Researcher: How does the starting design, a 78-residue minibinder, sit on its target, a dihydrolipoamide acyltransferase from Clostridia?

Target sequence: MEKAQLLNTTFTFEQVVTEDMTASKGVPGTPDVFGTPMLVMMVENTCFKCMAQAAEEGEVSVGVTVDITHSSPTPVGMKVVCTAKVEKVDKKILTFSFEVKDEAGVIGTGTHVRAYVQKAKIEAKAAAKFNK

Starting binder: GISYADAWRDEDGRARAELYNEDDELLAESDENTFSLPPDLSDGVDPEEARRRLRFAFYAFSLHSPGTRLRIRNPLGV

Computed backbone of the complex, before any changes:
Amino acid sequence: MEKAQLLNTTFTFEQVVTEDMTASKGVPGTPDVFGTPMLVMMVENTCFKCMAQAAEEGEVSVGVTVDITHSSPTPVGMKVVCTAKVEKVDKKILTFSFEVKDEAGVIGTGTHVRAYVQKAKIEAKAAAKFNK
Amino acid sequence: GISYADAWRDEDGRARAELYNEDDELLAESDENTFSLPPDLSDGVDPEEARRRLRFAFYAFSLHSPGTRLRIRNPLGV
């Protein structure tokens, strides 16, 4: 599949909120509800899976930006669904819009930019920081 | 009030965070080493709320967006 074929397509990912996904697990004293860090991770994972459909050998995608509004709390045990749409394809850079809903309505919206990279090159670049 | 937080890594690899109001005016900034507020904090900003929002932005940034610029508009206030 060519990367340009992803333009205007959507990808959906769902999960049930577990206790290890709460805001309070990351920052003591915050609420026992679906944490914003985990909402961001869900959006990245949804877009990653979308981009995997057009990934060439050795390619993965990495996040460039996330702009998100987390507008409503979701309790542990409730289903959440992310729907992401490819709004733009610029060579190896894709721009997504997304919407996340729980069983009561919208809980998150925004935009996300990802880039295709060679997995081995990114891992080597990170490891090279030990050589400073 | 505080409307959103941005988090990113600068060109030296240091994690940075900024807080903005609804008019995109800078309210506070910090890095992961200090968690201290600047001395020129804007009038009407609660210092404890600002620290909490900065800590949350750093935590969210550290989990799953190490090379990504992150902006969080979180009305839940953590």

Modeller: It has no reliably predicted placement. All structures and binding changes here are computed, and none is confirmed by measurement.

Researcher: What about lysine in place of Ala60, in the binder's helix, and asparagine in place of Arg69, in its fourth strand?

Modeller: Predicted binding is reduced. These swaps move a positive charge from strand to helix, but neither design docks convincingly, so contacts offer no explanation.

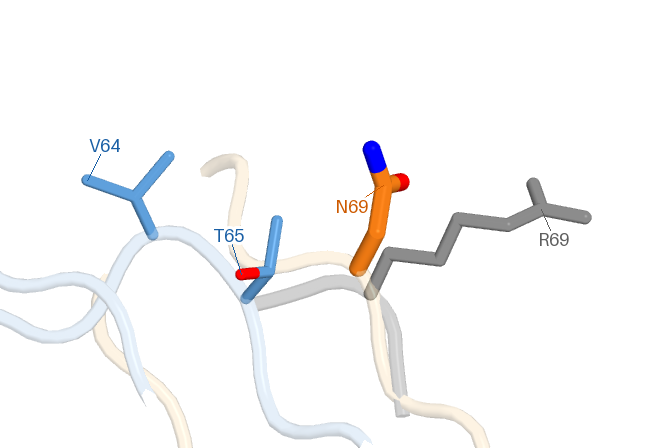
Asparagine replaces Arg69 near target Val64 and Thr65, with old side chains gray, new ones orange and target residues blue. Throughout, dashed lines are the polar contacts of just the one model drawn; the text goes by what most predictions agree on, which may be fewer bonds.

Researcher: And tyrosine in place of loop residue Thr68, with leucine in place of Arg73?

Modeller: This candidate ranks lower. Extra bulk in the loop and a more hydrophobic fourth strand leave the placement uncertain.

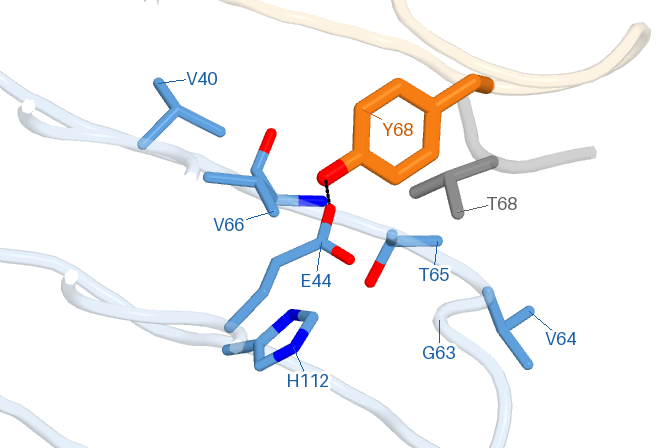
Tyrosine replaces Thr68, with target Gly63, Val64 and Thr65.

Researcher: Threonine in place of Arg69, and serine in place of both Leu70 and Asn74?

Modeller: The predicted effect is negative. Small hydroxyl-bearing residues in and just beyond the fourth strand yield no definite interface.

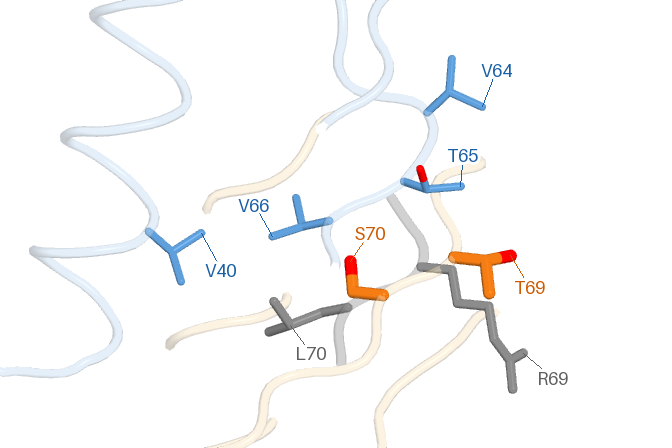
Threonine replaces Arg69 and serine replaces Leu70, with target Val40 and Val66.

Researcher: Serine in place of Thr68, isoleucine in place of Arg69 and glutamine in place of Ile72?

Modeller: They are predicted to weaken binding. The binder remains unsettled, so the cause is unclear.

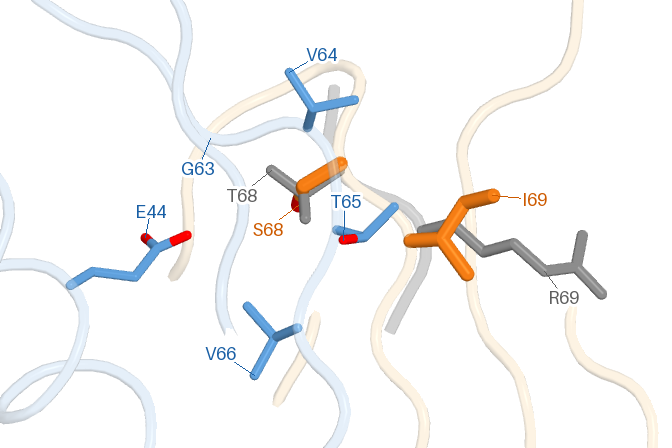
Serine replaces Thr68 and isoleucine replaces Arg69, with target Gly63 through Val66.

Researcher: In the helix, tyrosine in place of Ala60 and phenylalanine in place of Leu63?

Modeller: The pair ranks lower. Adding aromatic rings produces no dependable pose, and their effects cannot be separated.

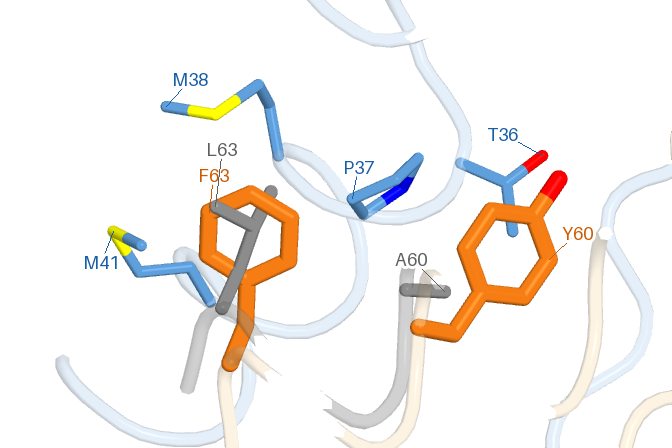
Tyrosine replaces Ala60 and phenylalanine replaces Leu63, with target Pro37, Met38 and Met41.

Researcher: Histidine in place of Arg71 and tyrosine in place of Arg73?

Modeller: Predicted binding is reduced. The fourth strand loses positive charge, again without a trustworthy interface to interpret. The starting design remains the incumbent, the best so far.

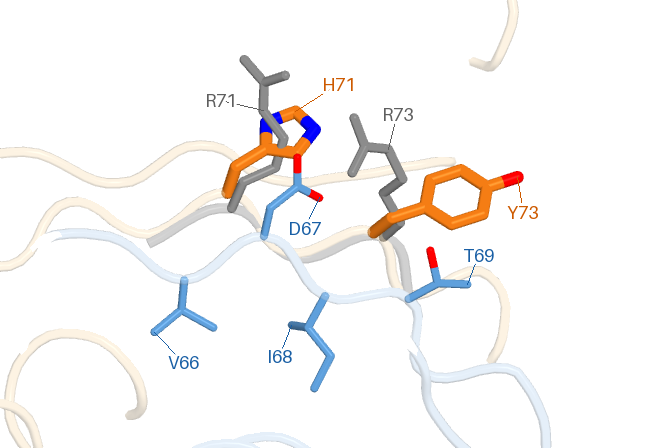
Histidine replaces Arg71 and tyrosine replaces Arg73, with target Val66 through Thr69.

Researcher: Valine in place of Arg14, in the second strand, and leucine in place of His64, just after the helix?

Modeller: Predicted binding is greatly improved, and a clear pose emerges. Binder Leu64 rests against target Val40, Glu44 and Val66, a largely nonpolar patch that plausibly suits leucine better than polar histidine. Binder Val14 makes no lasting target contact, though it could help indirectly. Both swaps carry forward in the new incumbent.

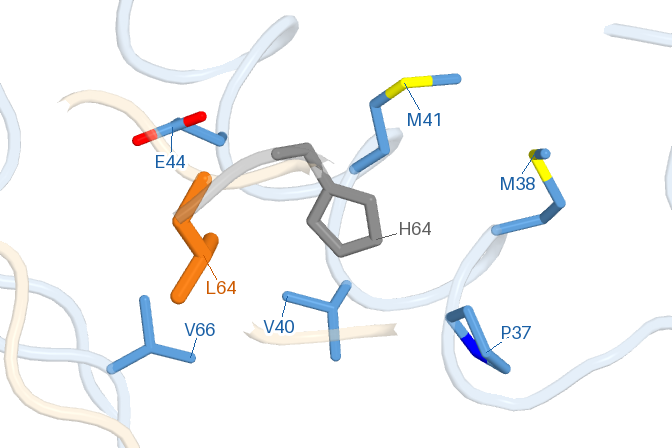
Leucine replaces His64, with target Val40, Glu44 and Val66.

Researcher: From there, valine in place of Thr68 and methionine in place of Arg71?

Modeller: That ranks much lower. Binder Thr68 lies along target Gly63, Val64 and Thr65 and hydrogen-bonds to the Gly63 backbone. Valine keeps the packing but lacks the hydroxyl for that bond, and binder Ser65 also loses its bond to target Gly63. Binder Met71 preserves the arginine's backbone pairing with target Val66 and Ile68, so the loop is the likelier culprit, although the lost charge beside target Asp67 could matter.

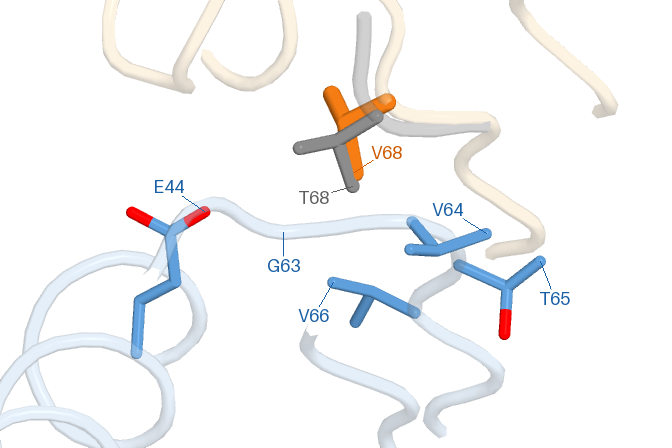
Valine replaces Thr68, with target Gly63, Val64 and Thr65.

Researcher: Arginine in place of Phe56 and asparagine in place of Leu63, both helical positions?

Modeller: The predicted effect is strongly negative, and the pose becomes uncertain. In the incumbent, Phe56 covers target Ala23, Val27, Thr30 and Pro37, while Leu63 meets target Pro37 and Met41. Charged or polar groups probably suit this greasy surface poorly.

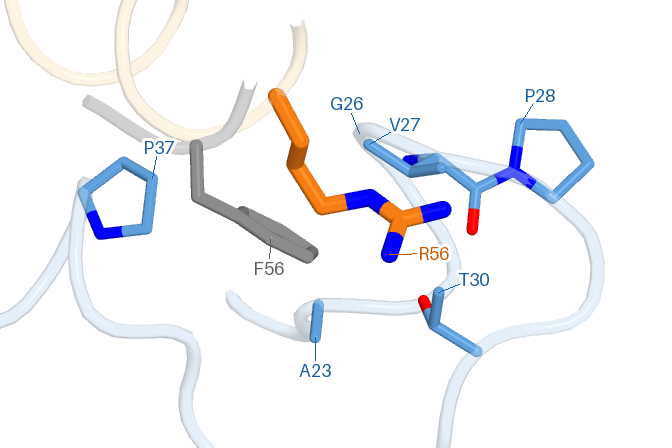
Arginine replaces Phe56, overlaid on the earlier pose, with target Ala23, Val27, Thr30 and Pro37.

Researcher: Isoleucine in place of Thr68, with glutamine in place of Arg73?

Modeller: Predicted binding is sharply reduced. Binder Ile68 extends its packing to target Val66 but forfeits the hydrogen bond to target Gly63, and binder Leu64 loses touch with that valine. Binder Gln73 retains the backbone bonds to target Ile68 and His70. The missing hydroxyl is again a suspect, though the swap is not isolated.

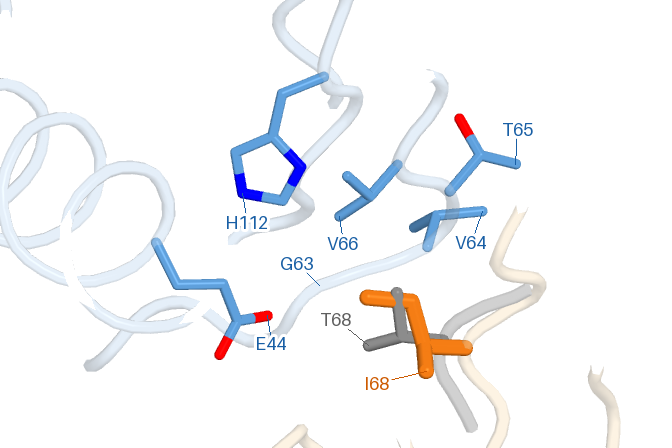
Isoleucine replaces Thr68, with target Gly63 through Val66.

Researcher: Phenylalanine in place of Tyr20, lysine in place of Arg71 and asparagine in place of Leu76?

Modeller: This candidate ranks lower. Binder position 20, in the second strand, has no steady target contact either way, and Lys71 keeps the arginine's contacts. In the binder's tail, Asn76 trades packing along target His70 through Pro73 for a hydrogen bond to the target's Ser71 backbone. Binder Asn74 and Val78 also let go of target Thr36 and Ala23, respectively, so a looser tail may contribute.

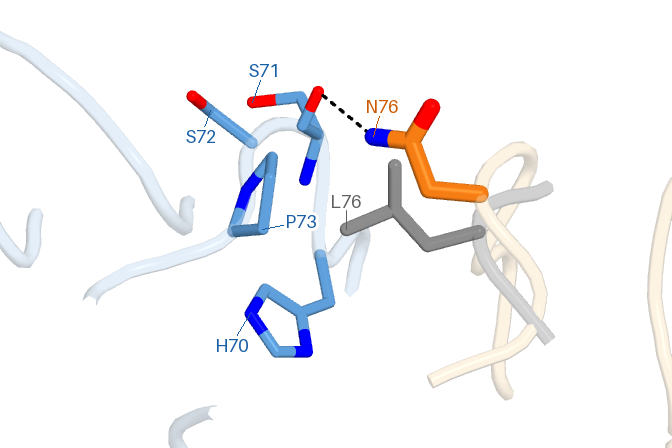
Asparagine replaces Leu76, with target His70 through Pro73.

Researcher: Isoleucine in place of Phe56, again with lysine in place of Arg71 and asparagine in place of Leu76?

Modeller: Predicted binding is improved, and all three enter the incumbent. Binder positions 71 and 76 behave as in the previous candidate. Binder Ile56 stays hydrophobic but keeps only target Pro37 from the ring's contacts, while binder Arg52 gains target Thr30 and binder Tyr59 gains target Met38. The helix may seat differently, but the contacts do not clearly explain the gain.

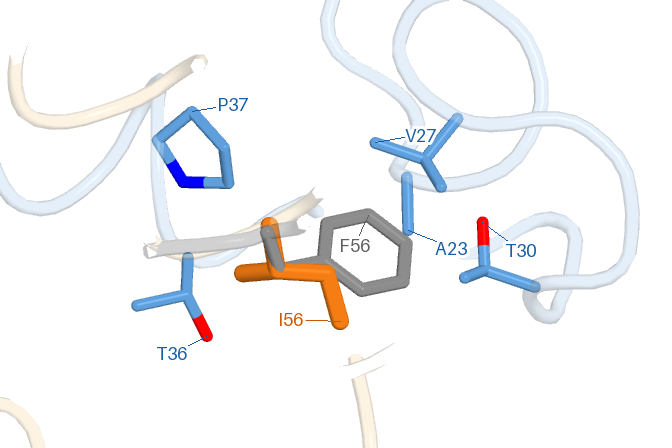
Isoleucine replaces Phe56, with target Ala23, Val27, Thr30 and Pro37.

Researcher: Aspartate in place of Ser3, in the first strand, and phenylalanine in place of Leu63?

Modeller: These are predicted to strengthen binding, and both carry forward. Binder Phe63 keeps leucine's contacts with target Pro37 and Met41 and adds Met38, although binder Leu64 and Ser65 shed some packing. Aromatic rings fit well against methionines, and binder position 3 has no steady target contact, so the ring is the likelier contributor. Its earlier poor showing came alongside binder Tyr60, in a design that never docked clearly.

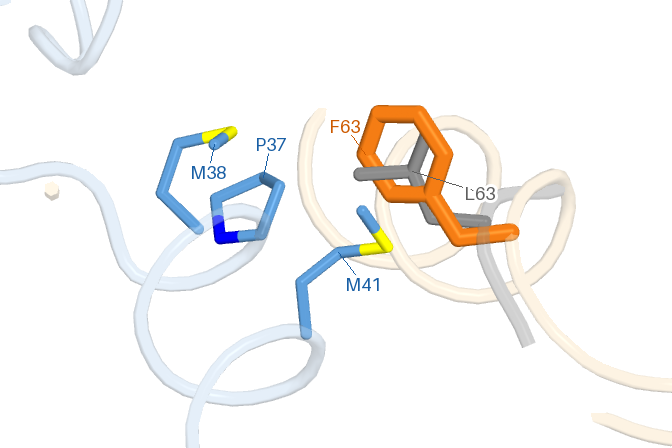
Phenylalanine replaces Leu63, with target Pro37, Met38 and Met41.

Researcher: Lysine in place of Arg52, arginine in place of Leu64 and phenylalanine in place of Leu70?

Modeller: The candidate ranks far lower, with no reliable placement. The incumbent's Arg52 touches target Thr30, its Leu64 meets target Val40 and Glu44, and its Leu70 meets target Val40 and Val66. Arginine might seem a partner for that glutamate, but charge and bulk around the valines could disrupt the packing.

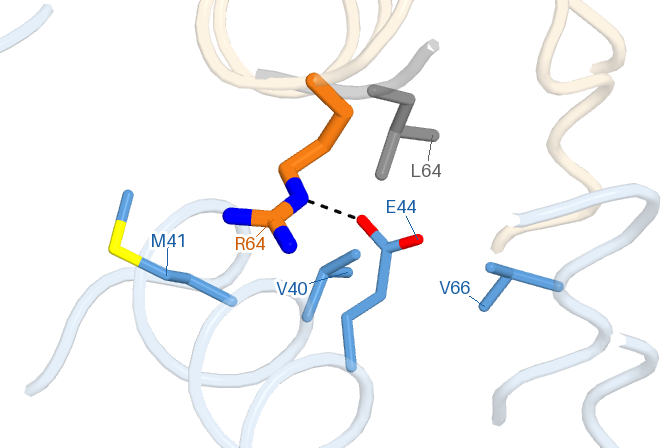
Arginine replaces Leu64, with target Val40, Glu44 and Val66.

Researcher: Arginine in place of Ala60, phenylalanine in place of Leu64 and tyrosine in place of Arg73?

Modeller: Predicted binding is greatly reduced, and docking turns doubtful. Binder Ala60 sits against target Pro37, perhaps leaving little room for arginine, and a ring may overfill leucine's site by target Val40. Binder Arg73, which hydrogen-bonds to target Thr69, is gone too, so no single swap can be blamed.

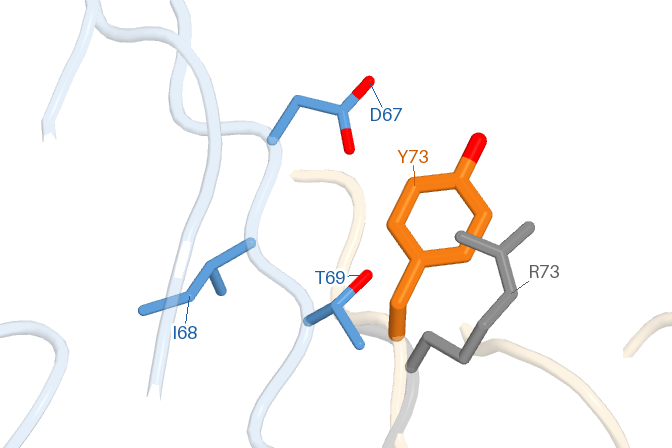
Tyrosine replaces Arg73, overlaid on the earlier pose, with target Asp67, Ile68 and Thr69.

Researcher: Tyrosine in place of Ala60, and alanine in place of both Phe63 and Thr68?

Modeller: The predicted effect is large and negative, leaving no convincing pose. The swaps add bulk by target Pro37, remove the ring from the target's methionines and delete the hydroxyl that bonds to target Gly63. Any of these could contribute.

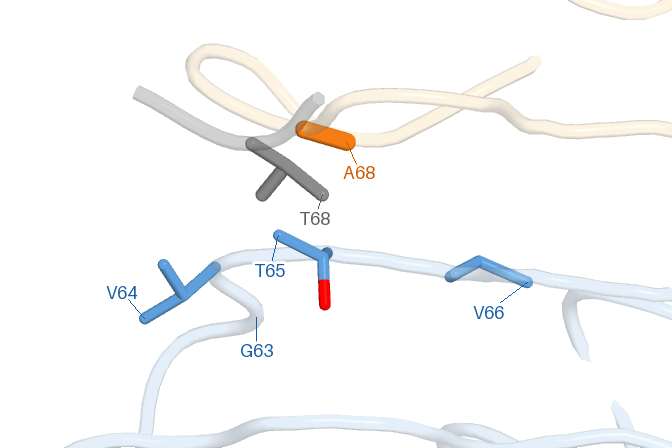
Alanine replaces Thr68, with target Gly63, Val64 and Thr65.

Researcher: Phenylalanine in place of both Tyr20 and Ile56, with arginine in place of Lys71?

Modeller: Predicted binding is essentially unchanged, so the incumbent stays. Binder Ile56 by now touches target Val27 and Pro37, and the ring adds Ala23 and Thr30. Binder Arg71 matches lysine's contacts, and Phe20 makes no steady ones. Broader contact brings no evident gain, which cautions against crediting isoleucine alone earlier.

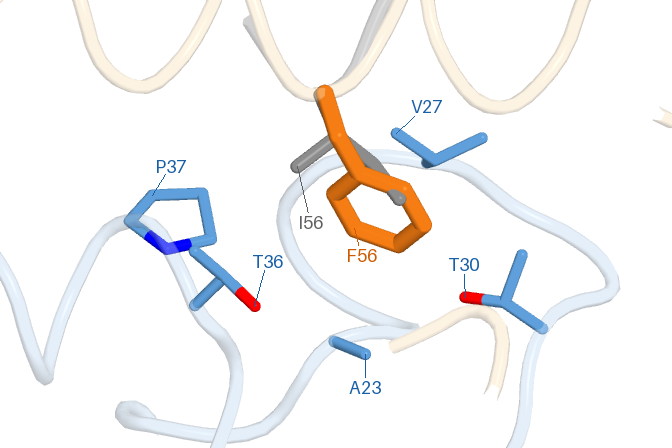
Phenylalanine replaces Ile56, with target Ala23, Val27, Thr30 and Pro37.

Researcher: Which design is best overall?

Modeller: The incumbent, carrying Asp3, Val14, Ile56, Phe63, Leu64, Lys71 and Asn76. It ranks far above the start, with a confidently predicted interface.

Its sequence: GIDYADAWRDEDGVARAELYNEDDELLAESDENTFSLPPDLSDGVDPEEARRRLRIAFYAFSFLSPGTRLKIRNPNGV

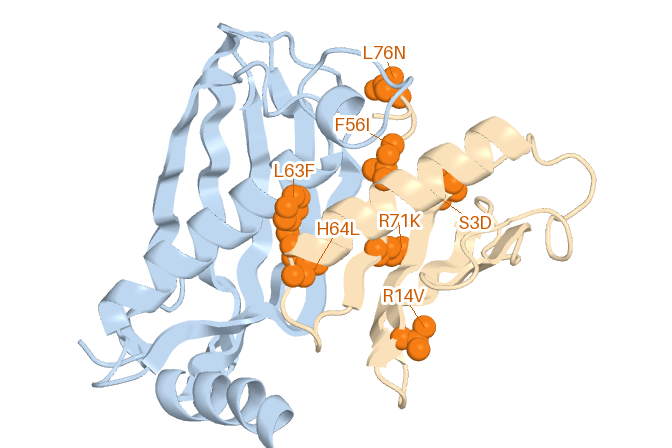
The whole final complex, with the target pale blue, the binder pale orange and side chains changed from the start as orange spheres.

Researcher: What does this target want from a binder?

Modeller: The predictions favor hydrophobic packing beside a paired strand. On and just after the binder's helix, that means isoleucine or phenylalanine at 56 against target Val27 and Pro37, a small alanine at 60 by that proline, phenylalanine at 63 against target Met38 and Met41, and leucine at 64 against target Val40.

Binder Ser65 and Thr68 hydrogen-bond to the target's Gly63 backbone. Binder Arg69, Lys71 and Arg73 then pair backbone to backbone along target Val64 through His70, with lysine or arginine acceptable at 71. Between them, binder Leu70 packs against target Val40 and Val66, and binder Ile72 against target Thr36 and Ile68. Binder Val78 secures the tail against target Ala23, Pro31 and Val33.

Since swaps came in groups, the warnings are inferences. The predictions disfavor charged or polar side chains at binder positions 56, 63 and 64, extra bulk at 60, 64 and 70, and giving up the threonine at 68, even for more hydrophobic packing.